# Nanobody variants against a cyanobacterial DUF4926 protein

The target is a DUF4926 domain-containing protein from Cyanobacteriota.

Target sequence: MDIGDLVRLRQPFSPEPNSERTYSYGIIAGIVWSEDASPPSSPAEIVLYLYDLDTQQIYVDSAGLQAIYAFRPDELELL

Starting nanobody, numbered sequentially along the chain: EVQLVESGGGLVQPGGSLRLSCAASGFSVGGGHVIGWVRRAPGKGEELVAYLFVKVGLTDYADSVKGRFTISADISKNTAYLQMNSLRVEDTAVYYCAKGDLTPGGLDLHWGQGTLVTVSS

Backbone model:
């Protein structure tokens, strides 16, 4: 599990709650490690860009920002 | 208690520069939080113009400010900054520093009081 890896979301996610558009994949943008973890190799949260596998594009919001979202590791499937 | 106190706003001519500061308390700017700058312009809604997630090393900018604005932080002072260069009349707004908590639904923002930036001849 490294930055830049493709992962699948166990549940399709909508970045815009009033839209029918959903994403089933993400690109790992960052990893937040638990400060209390022992050993510290256990991630607390995975920070993703949302990714459309068919268009090969990262989700960009209306302002042009690559929005980031946090998921627990158990919400993701490593590929 | 989370507090964010913005400063550094003022009147500036087009093409000028300003540096906004955001003194944070009740949390660390280097912690598991996103720091953002949001602006509210007359006749427009709220616009997130920049974010910084120090802990994982991520930043991004809205298209409207990309290349002109730079977000940064000084962890030892628990302070975030927005360097604004090449200012335009369209940048006139109240600028708010925001603490963002990432959720699966996006950023959940806590706002400061804001600082007015006026870009005018």
């Amino acid at each position: 599990m490294d930055i830049g890896d493709l992962v699948r979301l166990r549940q399709p996610f909508s970045p815009e709650p009033n839209s029918e558009r959903t994403y089933s994949y993400g690109i790992i943008a960052g990893i937040v490690w638990s400060e209390d973890a022992s050993p510290p190799s256990s991630p607390a949260e995975i920070v993703l860009y949302l990714y459309d596998l068919d268009t090969q594009q990262i989700y960009v919001d209306s302002a042009g920002l690559q929005a980031i979202y946090a998921f627990r590791p158990d919400e993701l499937e490593l590929l | 208690e989370v507090q964010l106190v913005e400063s550094g706003g003022g009147l500036v001519q087009p093409g000028g520069s300003l540096r906004l500061s955001c003194a944070a308390s009740g949390f660390s700017v280097g912690g598991g939080h996103v720091i953002g700058w949001v602006r509210r312009a007359p006749g427009k809604g709220e616009e997130l113009v920049a974010y910084l997630f120090v802990k994982v090393g991520l930043t991004d900018y809205a298209d409207s400010v990309k290349g002109r604005f730079t977000i940064s932080a000084d962890i030892s002072k628990n302070t975030a900054y927005l360097q604004m260069n090449s200012l335009r009349v369209e940048d006139t707004a109240v600028y708010y520093c925001a603490k963002g908590d990432l959720t699966p639904g996006g950023l959940d923002l806590h706002w400061g009081q804001g600082t007015l930036v006026t870009v005018s001849s």

Every structure and every effect on binding here comes from a computer model's assessment of the interface, not from measurement.

## Step 1: V56F

What happens when Val56, in the binder's CDR2 loop, grows into phenylalanine?

Prediction: Computed binding goes down sharply from the starting design, which remains the reference. Val56 rests against target Gly30, whereas the variant cannot be placed reliably. The ring may be hard to accommodate in this version of the binder.

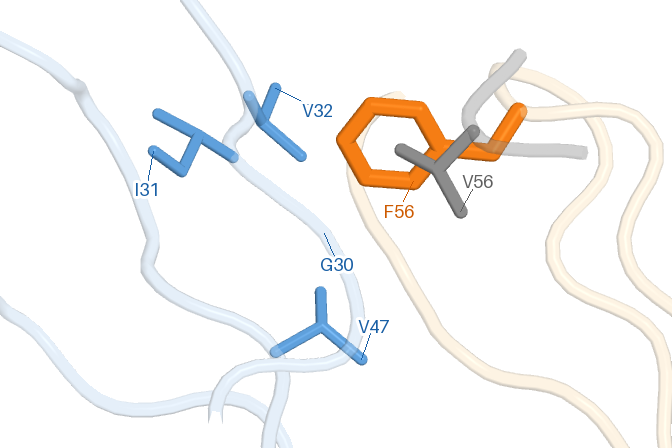
V56F, with the old side chain in gray, the new in orange, and target Gly30, Ile31, Val32 and Val47 in blue. The close-ups each come from a single predicted structure, whose polar contacts are dashed; the text goes by what most predictions agree on, which may be fewer bonds.

## Step 2: F53D and P104V

How does the binder fare with aspartate at 53 in CDR2 and valine at 104 in CDR3?

Prediction: The pair is computed to be very unfavorable. In the reference, Phe53 covers target Val32, and Pro104 grazes target Phe13, Tyr69 and Ala70. The variant has no dependable binding mode. A charge beside Val32 could be costly, but neither change is tested alone.

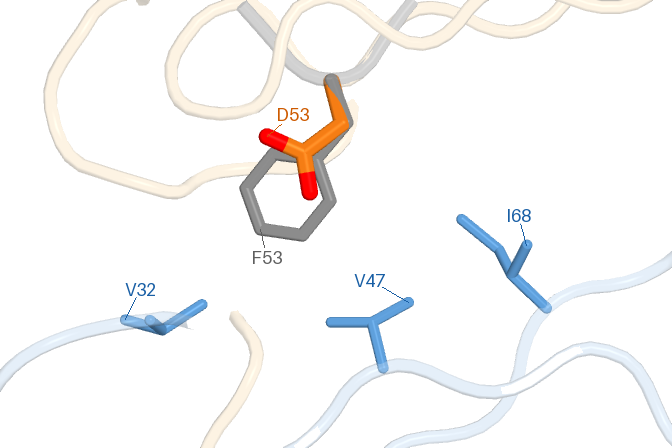
F53D laid onto the reference pose, with target Val32, Val47 and Ile68.

## Step 3: Y51W

What does a larger aromatic do in place of CDR2's Tyr51?

Prediction: Predicted affinity falls steeply. Tyr51 lies against target Leu65 and Ile68 and hydrogen-bonds to the backbone of target Gln66. With tryptophan the complex becomes uncertain, perhaps because its double ring cannot reproduce that geometry.

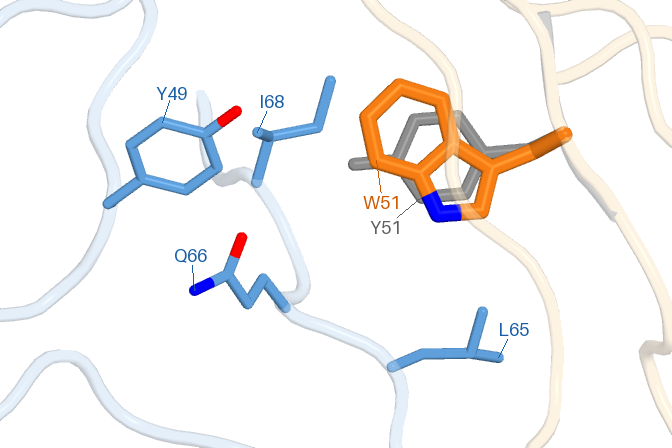
Y51W beside target Tyr49, Leu65, Gln66 and Ile68.

## Step 4: K55L and V56F

How does Phe56 behave with leucine next to it in CDR2?

Prediction: Computed binding goes far down, and no reliable pose emerges. Lys55 touches target Val32 and forms a salt bridge with target Glu35, which leucine cannot make. Since V56F alone already does poorly, the cost of losing lysine is unclear.

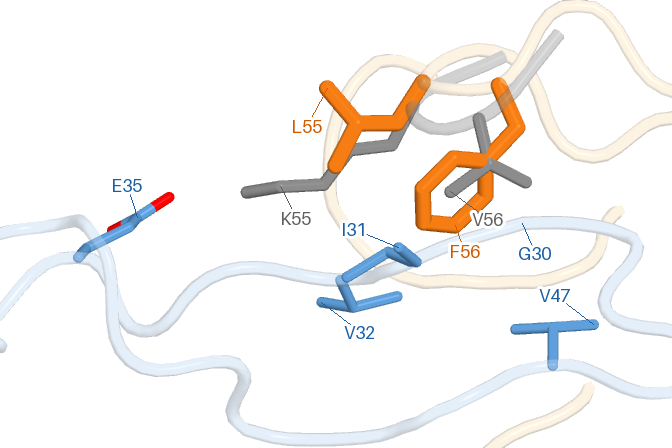
K55L and V56F laid onto the reference pose, near target Gly30, Val32 and Glu35.

## Step 5: F53V

Can a smaller hydrophobic residue stand in for the binder's Phe53?

Prediction: The change is computed to be strongly unfavorable. The binder's placement is uncertain, possibly because valine is too short to cover target Val32 as the ring does.

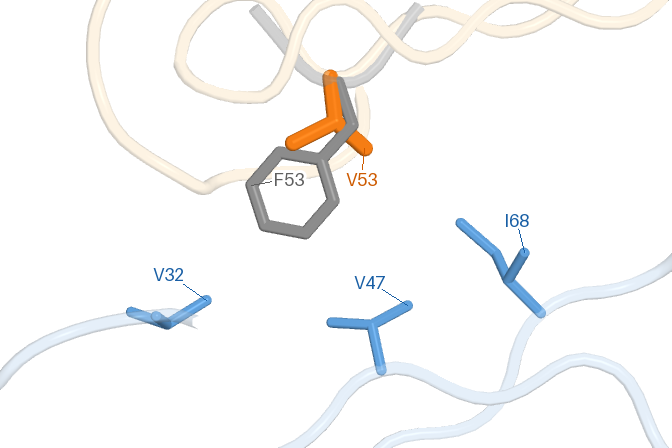
F53V laid onto the reference pose, with target Val32, Val47 and Ile68.

## Step 6: P104R

What follows when CDR3's Pro104 becomes arginine?

Prediction: Predicted affinity rises, and this variant becomes the reference. Where proline only brushes the surface, Arg104 lies against target Phe71 and forms a salt bridge with Glu75 on a target helix. A long chain with a positive tip seems suited to this aromatic patch beside an acid.

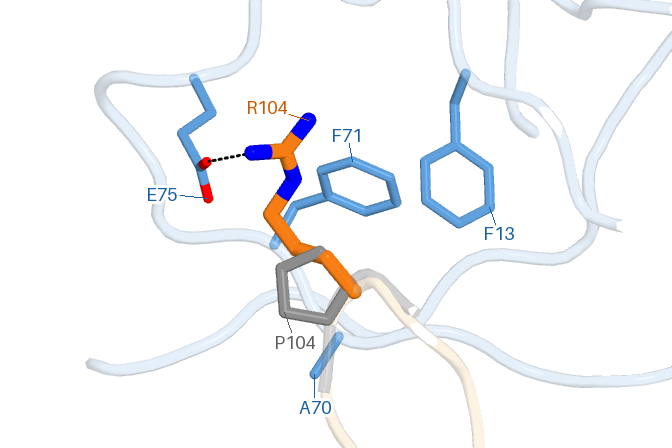
P104R with target Phe13, Ala70, Phe71 and Glu75.

## Step 7: T103E

How does a negative charge fare at neighboring CDR3 position 103?

Prediction: Computed binding holds about level, and Thr103 stays. Threonine skims target Tyr69 and Ala70, and glutamate skims only Ala70, so little contact is at stake.

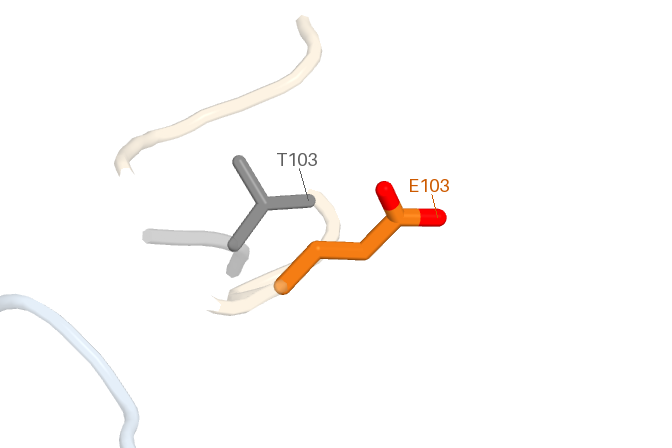
T103E, with no target residue near enough to draw.

## Step 8: L58V

Does shortening Leu58 in CDR2 matter?

Prediction: Predicted affinity is essentially unchanged, and the reference keeps leucine. Both side chains sit against target Ala29 and Ile68, so either appears to satisfy this nonpolar patch.

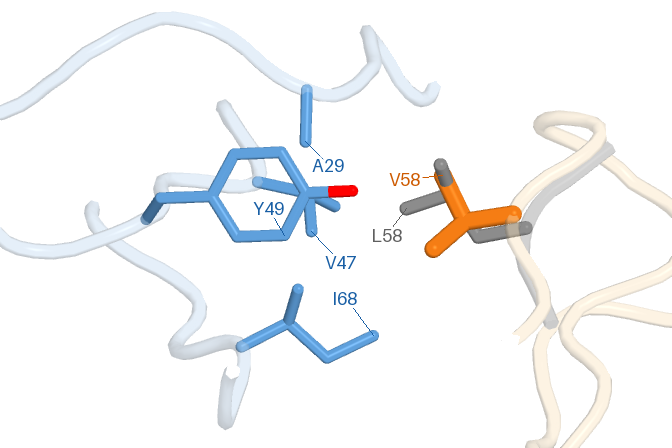
L58V with target Ala29, Val47, Tyr49 and Ile68.

## Step 9: Y51F and G106F

What if phenylalanine replaces both Tyr51 in CDR2 and Gly106 in CDR3?

Prediction: Computed binding goes down. Phe51 still meets target Leu65 and Ile68 but loses the hydrogen bond to Gln66. Gly106 lightly touches target Ile68 and Tyr69, while Phe106 finds no lasting partner, and binder Leu102 loses target Val47. The missing hydroxyl is a plausible cause, though either change could be responsible.

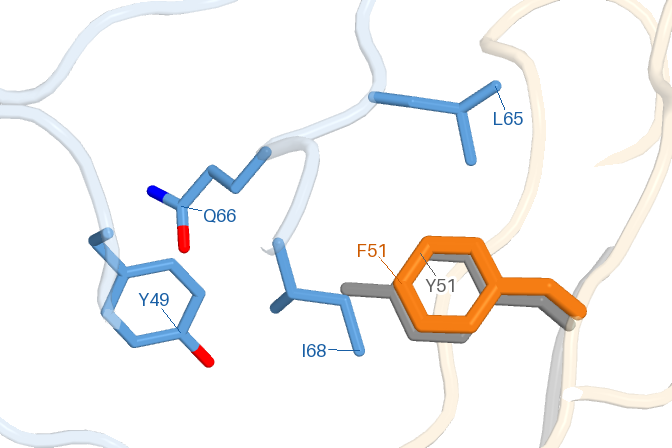
Y51F with target Tyr49, Leu65, Gln66 and Ile68.

## Step 10: Y51S

Can serine, a hydroxyl without a ring, serve at binder position 51?

Prediction: Predicted affinity falls a long way, leaving no trustworthy pose. Serine is probably too short either to cover target Leu65 and Ile68 or to reach the Gln66 backbone.

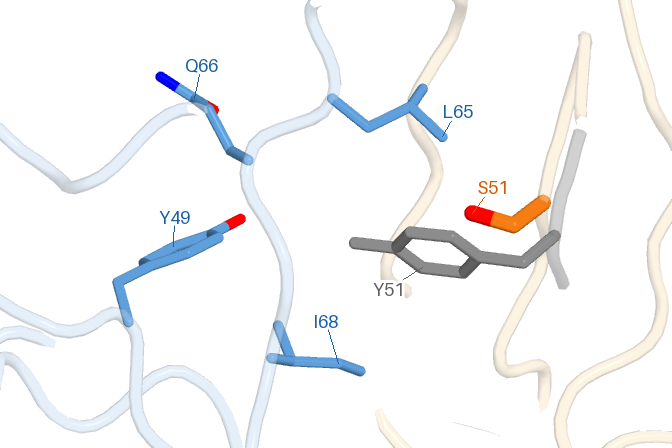
Y51S near target Tyr49, Leu65, Gln66 and Ile68.

## Step 11: Y51V and L58V

What do valines at both of these CDR2 positions do?

Prediction: Together they are computed to be highly unfavorable, and the complex is poorly defined. L58V alone is neutral, which points to the loss of Tyr51's packing and hydrogen bond.

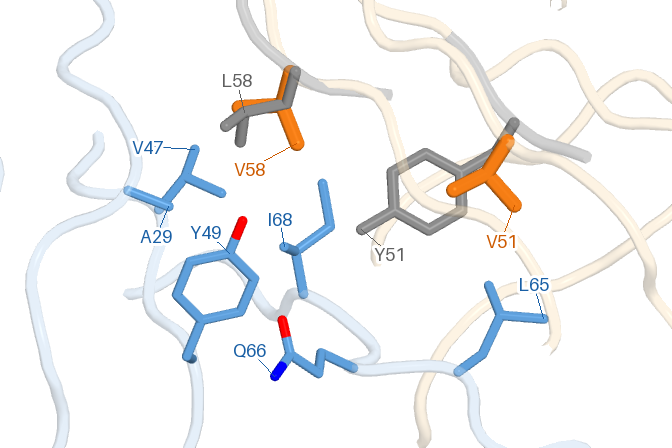
Y51V and L58V with target Ala29, Leu65, Gln66 and Ile68.

## Step 12: Y51T

How does threonine, with both a hydroxyl and a methyl group, fare at binder position 51?

Prediction: Computed binding goes down heavily, with no settled placement. Like serine, threonine likely lacks the reach to contact target Leu65, Gln66 and Ile68 together.

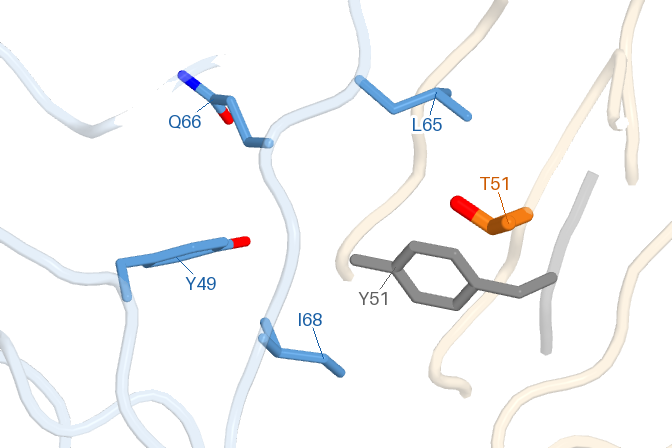
Y51T beside target Tyr49, Leu65, Gln66 and Ile68.

## Step 13: Y51H and G105A

What about histidine, a polar ring, at binder position 51, along with alanine at 105 in CDR3?

Prediction: Predicted affinity falls sharply, and the pose is unreliable. Histidine may not span tyrosine's contacts. Gly105 only grazes target Phe13 and Tyr69, but its flexibility could matter, so the cause remains open.

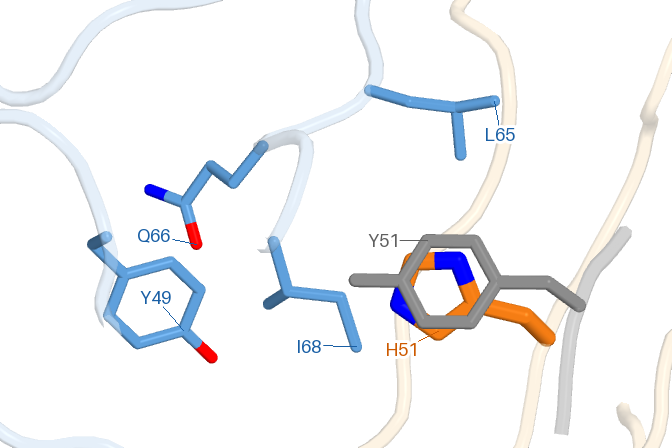
Y51H with target Tyr49, Leu65, Gln66 and Ile68.

## Step 14: V56N

What happens when the binder's Val56 becomes polar asparagine?

Prediction: This is computed to be very unfavorable. Valine's packing against target Gly30 gives way to glancing contacts with target Ile3, Ala29, Gly30 and Ile31. Binder Leu58 and Leu102 also lose target Ala29 and Val47, respectively. An amide seems a poor match for this nonpolar strand.

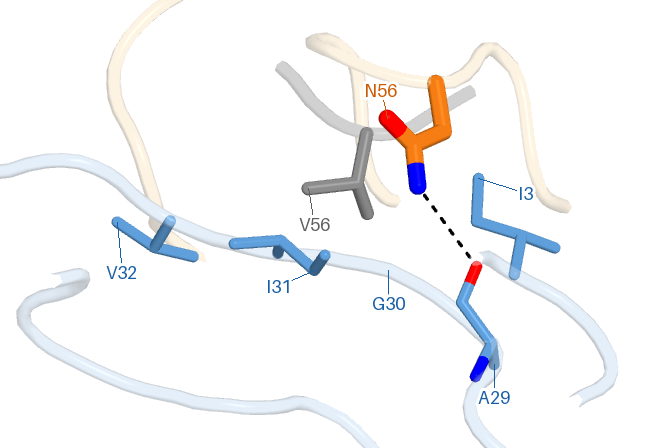
V56N with target Ile3, Ala29, Gly30, Ile31 and Val32.

## Step 15: R104Y

How does tyrosine compare with arginine at CDR3 position 104?

Prediction: Computed binding stays about the same, so Arg104 is retained. Tyrosine trades target Phe71 and Glu75 for contact with target Ala67, a hydrogen bond to Asp61 and a backbone pairing with Ile68. Meanwhile binder Leu102 loses target Val47 and Ile68, and the gains and losses may cancel.

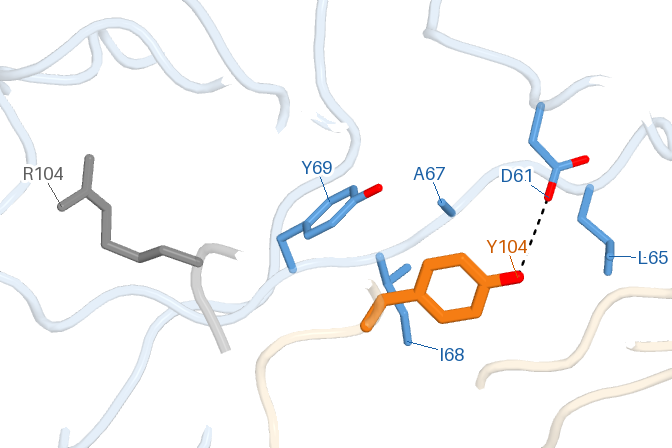
R104Y with the old binder laid onto the new pose, near target Asp61, Ala67 and Ile68.

## Step 16: G32L and V56F

What does Phe56 do when paired with leucine at position 32 of CDR1?

Prediction: Predicted affinity rises, and both changes enter the reference. Binder Gly32 has no stable contact, but Leu32 reaches target Val32. Phe56 extends valine's contact with target Gly30 to Ile31, Val32 and Val47, plausibly burying more nonpolar surface. Unlike in steps 1 and 4, Leu32 and Arg104 are present, and either could explain why the ring is now accommodated.

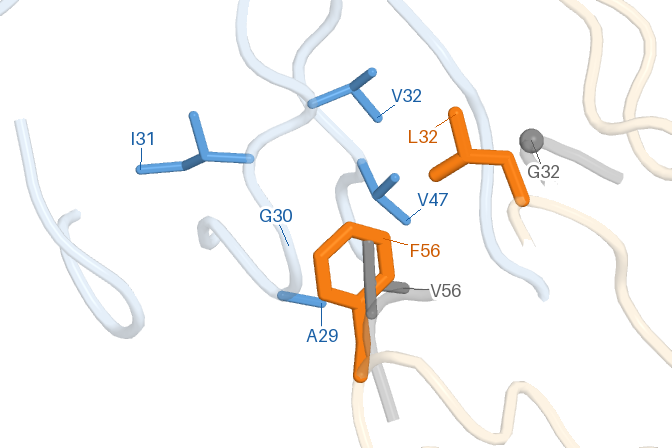
G32L and V56F with target Ala29, Gly30, Ile31, Val32 and Val47.

## Step 17: L102N

What if CDR3's Leu102 becomes asparagine, similar in size but polar?

Prediction: Computed binding goes down steeply. Leucine contacts target Val47, Ile68, Tyr69 and Ala70. Asparagine keeps only Ala70 and adds a hydrogen bond to target Glu45, which apparently cannot repay the lost packing.

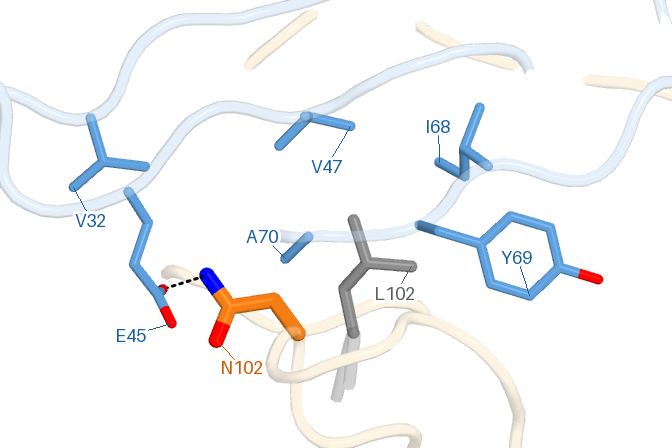
L102N with target Glu45, Val47, Ile68, Tyr69 and Ala70.

## Step 18: L102V

What if the same leucine becomes valine, smaller but still nonpolar?

Prediction: The change is computed to be favorable and joins the reference. Val102 keeps target Ile68, Tyr69 and Ala70, though both it and binder Phe56 let go of target Val47. Binder Leu107 gains target Ile68, and Arg104 no longer sits near the like charge of target Arg72. The smaller side chain may let CDR3 settle more comfortably.

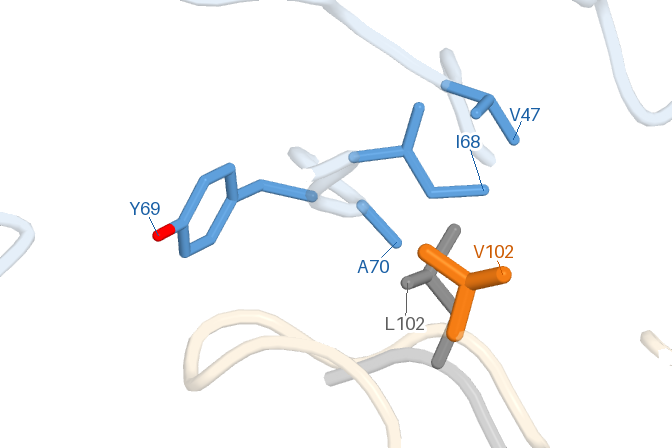
L102V with target Val47, Ile68, Tyr69 and Ala70.

## G32L, V56F, L102V and P104R together

The step 18 variant ranks highest, with a confidently modelled interface and predicted affinity far above that of the start.

Final sequence: EVQLVESGGGLVQPGGSLRLSCAASGFSVGGLHVIGWVRRAPGKGEELVAYLFVKFGLTDYADSVKGRFTISADISKNTAYLQMNSLRVEDTAVYYCAKGDVTRGGLDLHWGQGTLVTVSS

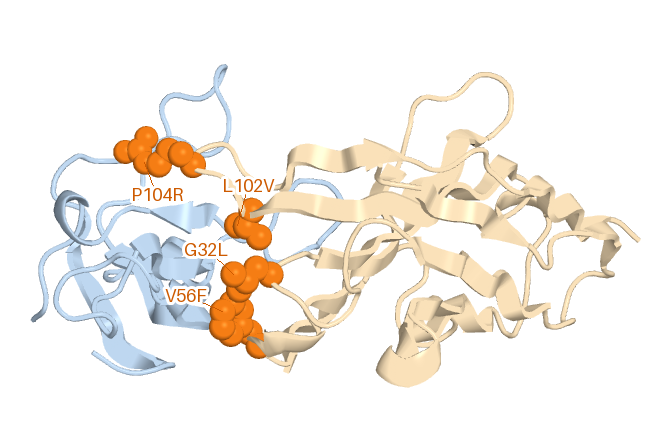
The final complex, with the target pale blue, the binder pale orange and the side chains of G32L, V56F, L102V and P104R as orange spheres.

## What this target wants from a binder

The predictions favor nonpolar cover for the target's strands, supported by a few polar contacts. Binder Tyr51 offers a ring to target Leu65 and a hydrogen bond to the Gln66 backbone, and every variant replacing it fares worse. Binder Leu48, Asp60 and Asp63 hold the same target loop, though no step varies them.

Along target Ala29 to Val32, the predictions favor hydrophobic binder residues: Leu32 together with Phe56, and leucine or valine at 58. In CDR3 they favor compact Val102 against target Ile68 to Ala70, accompanied by Thr103 pairing backbones with Ala70 and Leu107 resting on Ile68. Binder Arg104 reaches target Phe13, Phe71 and Glu75, although tyrosine does about as well through other contacts.

The predictions argue against asparagine at binder position 56 or 102, and against adding Phe56 to the starting design alone. They also disfavor shrinking Phe53 in that design, even though it is not among the main contacts of the final one.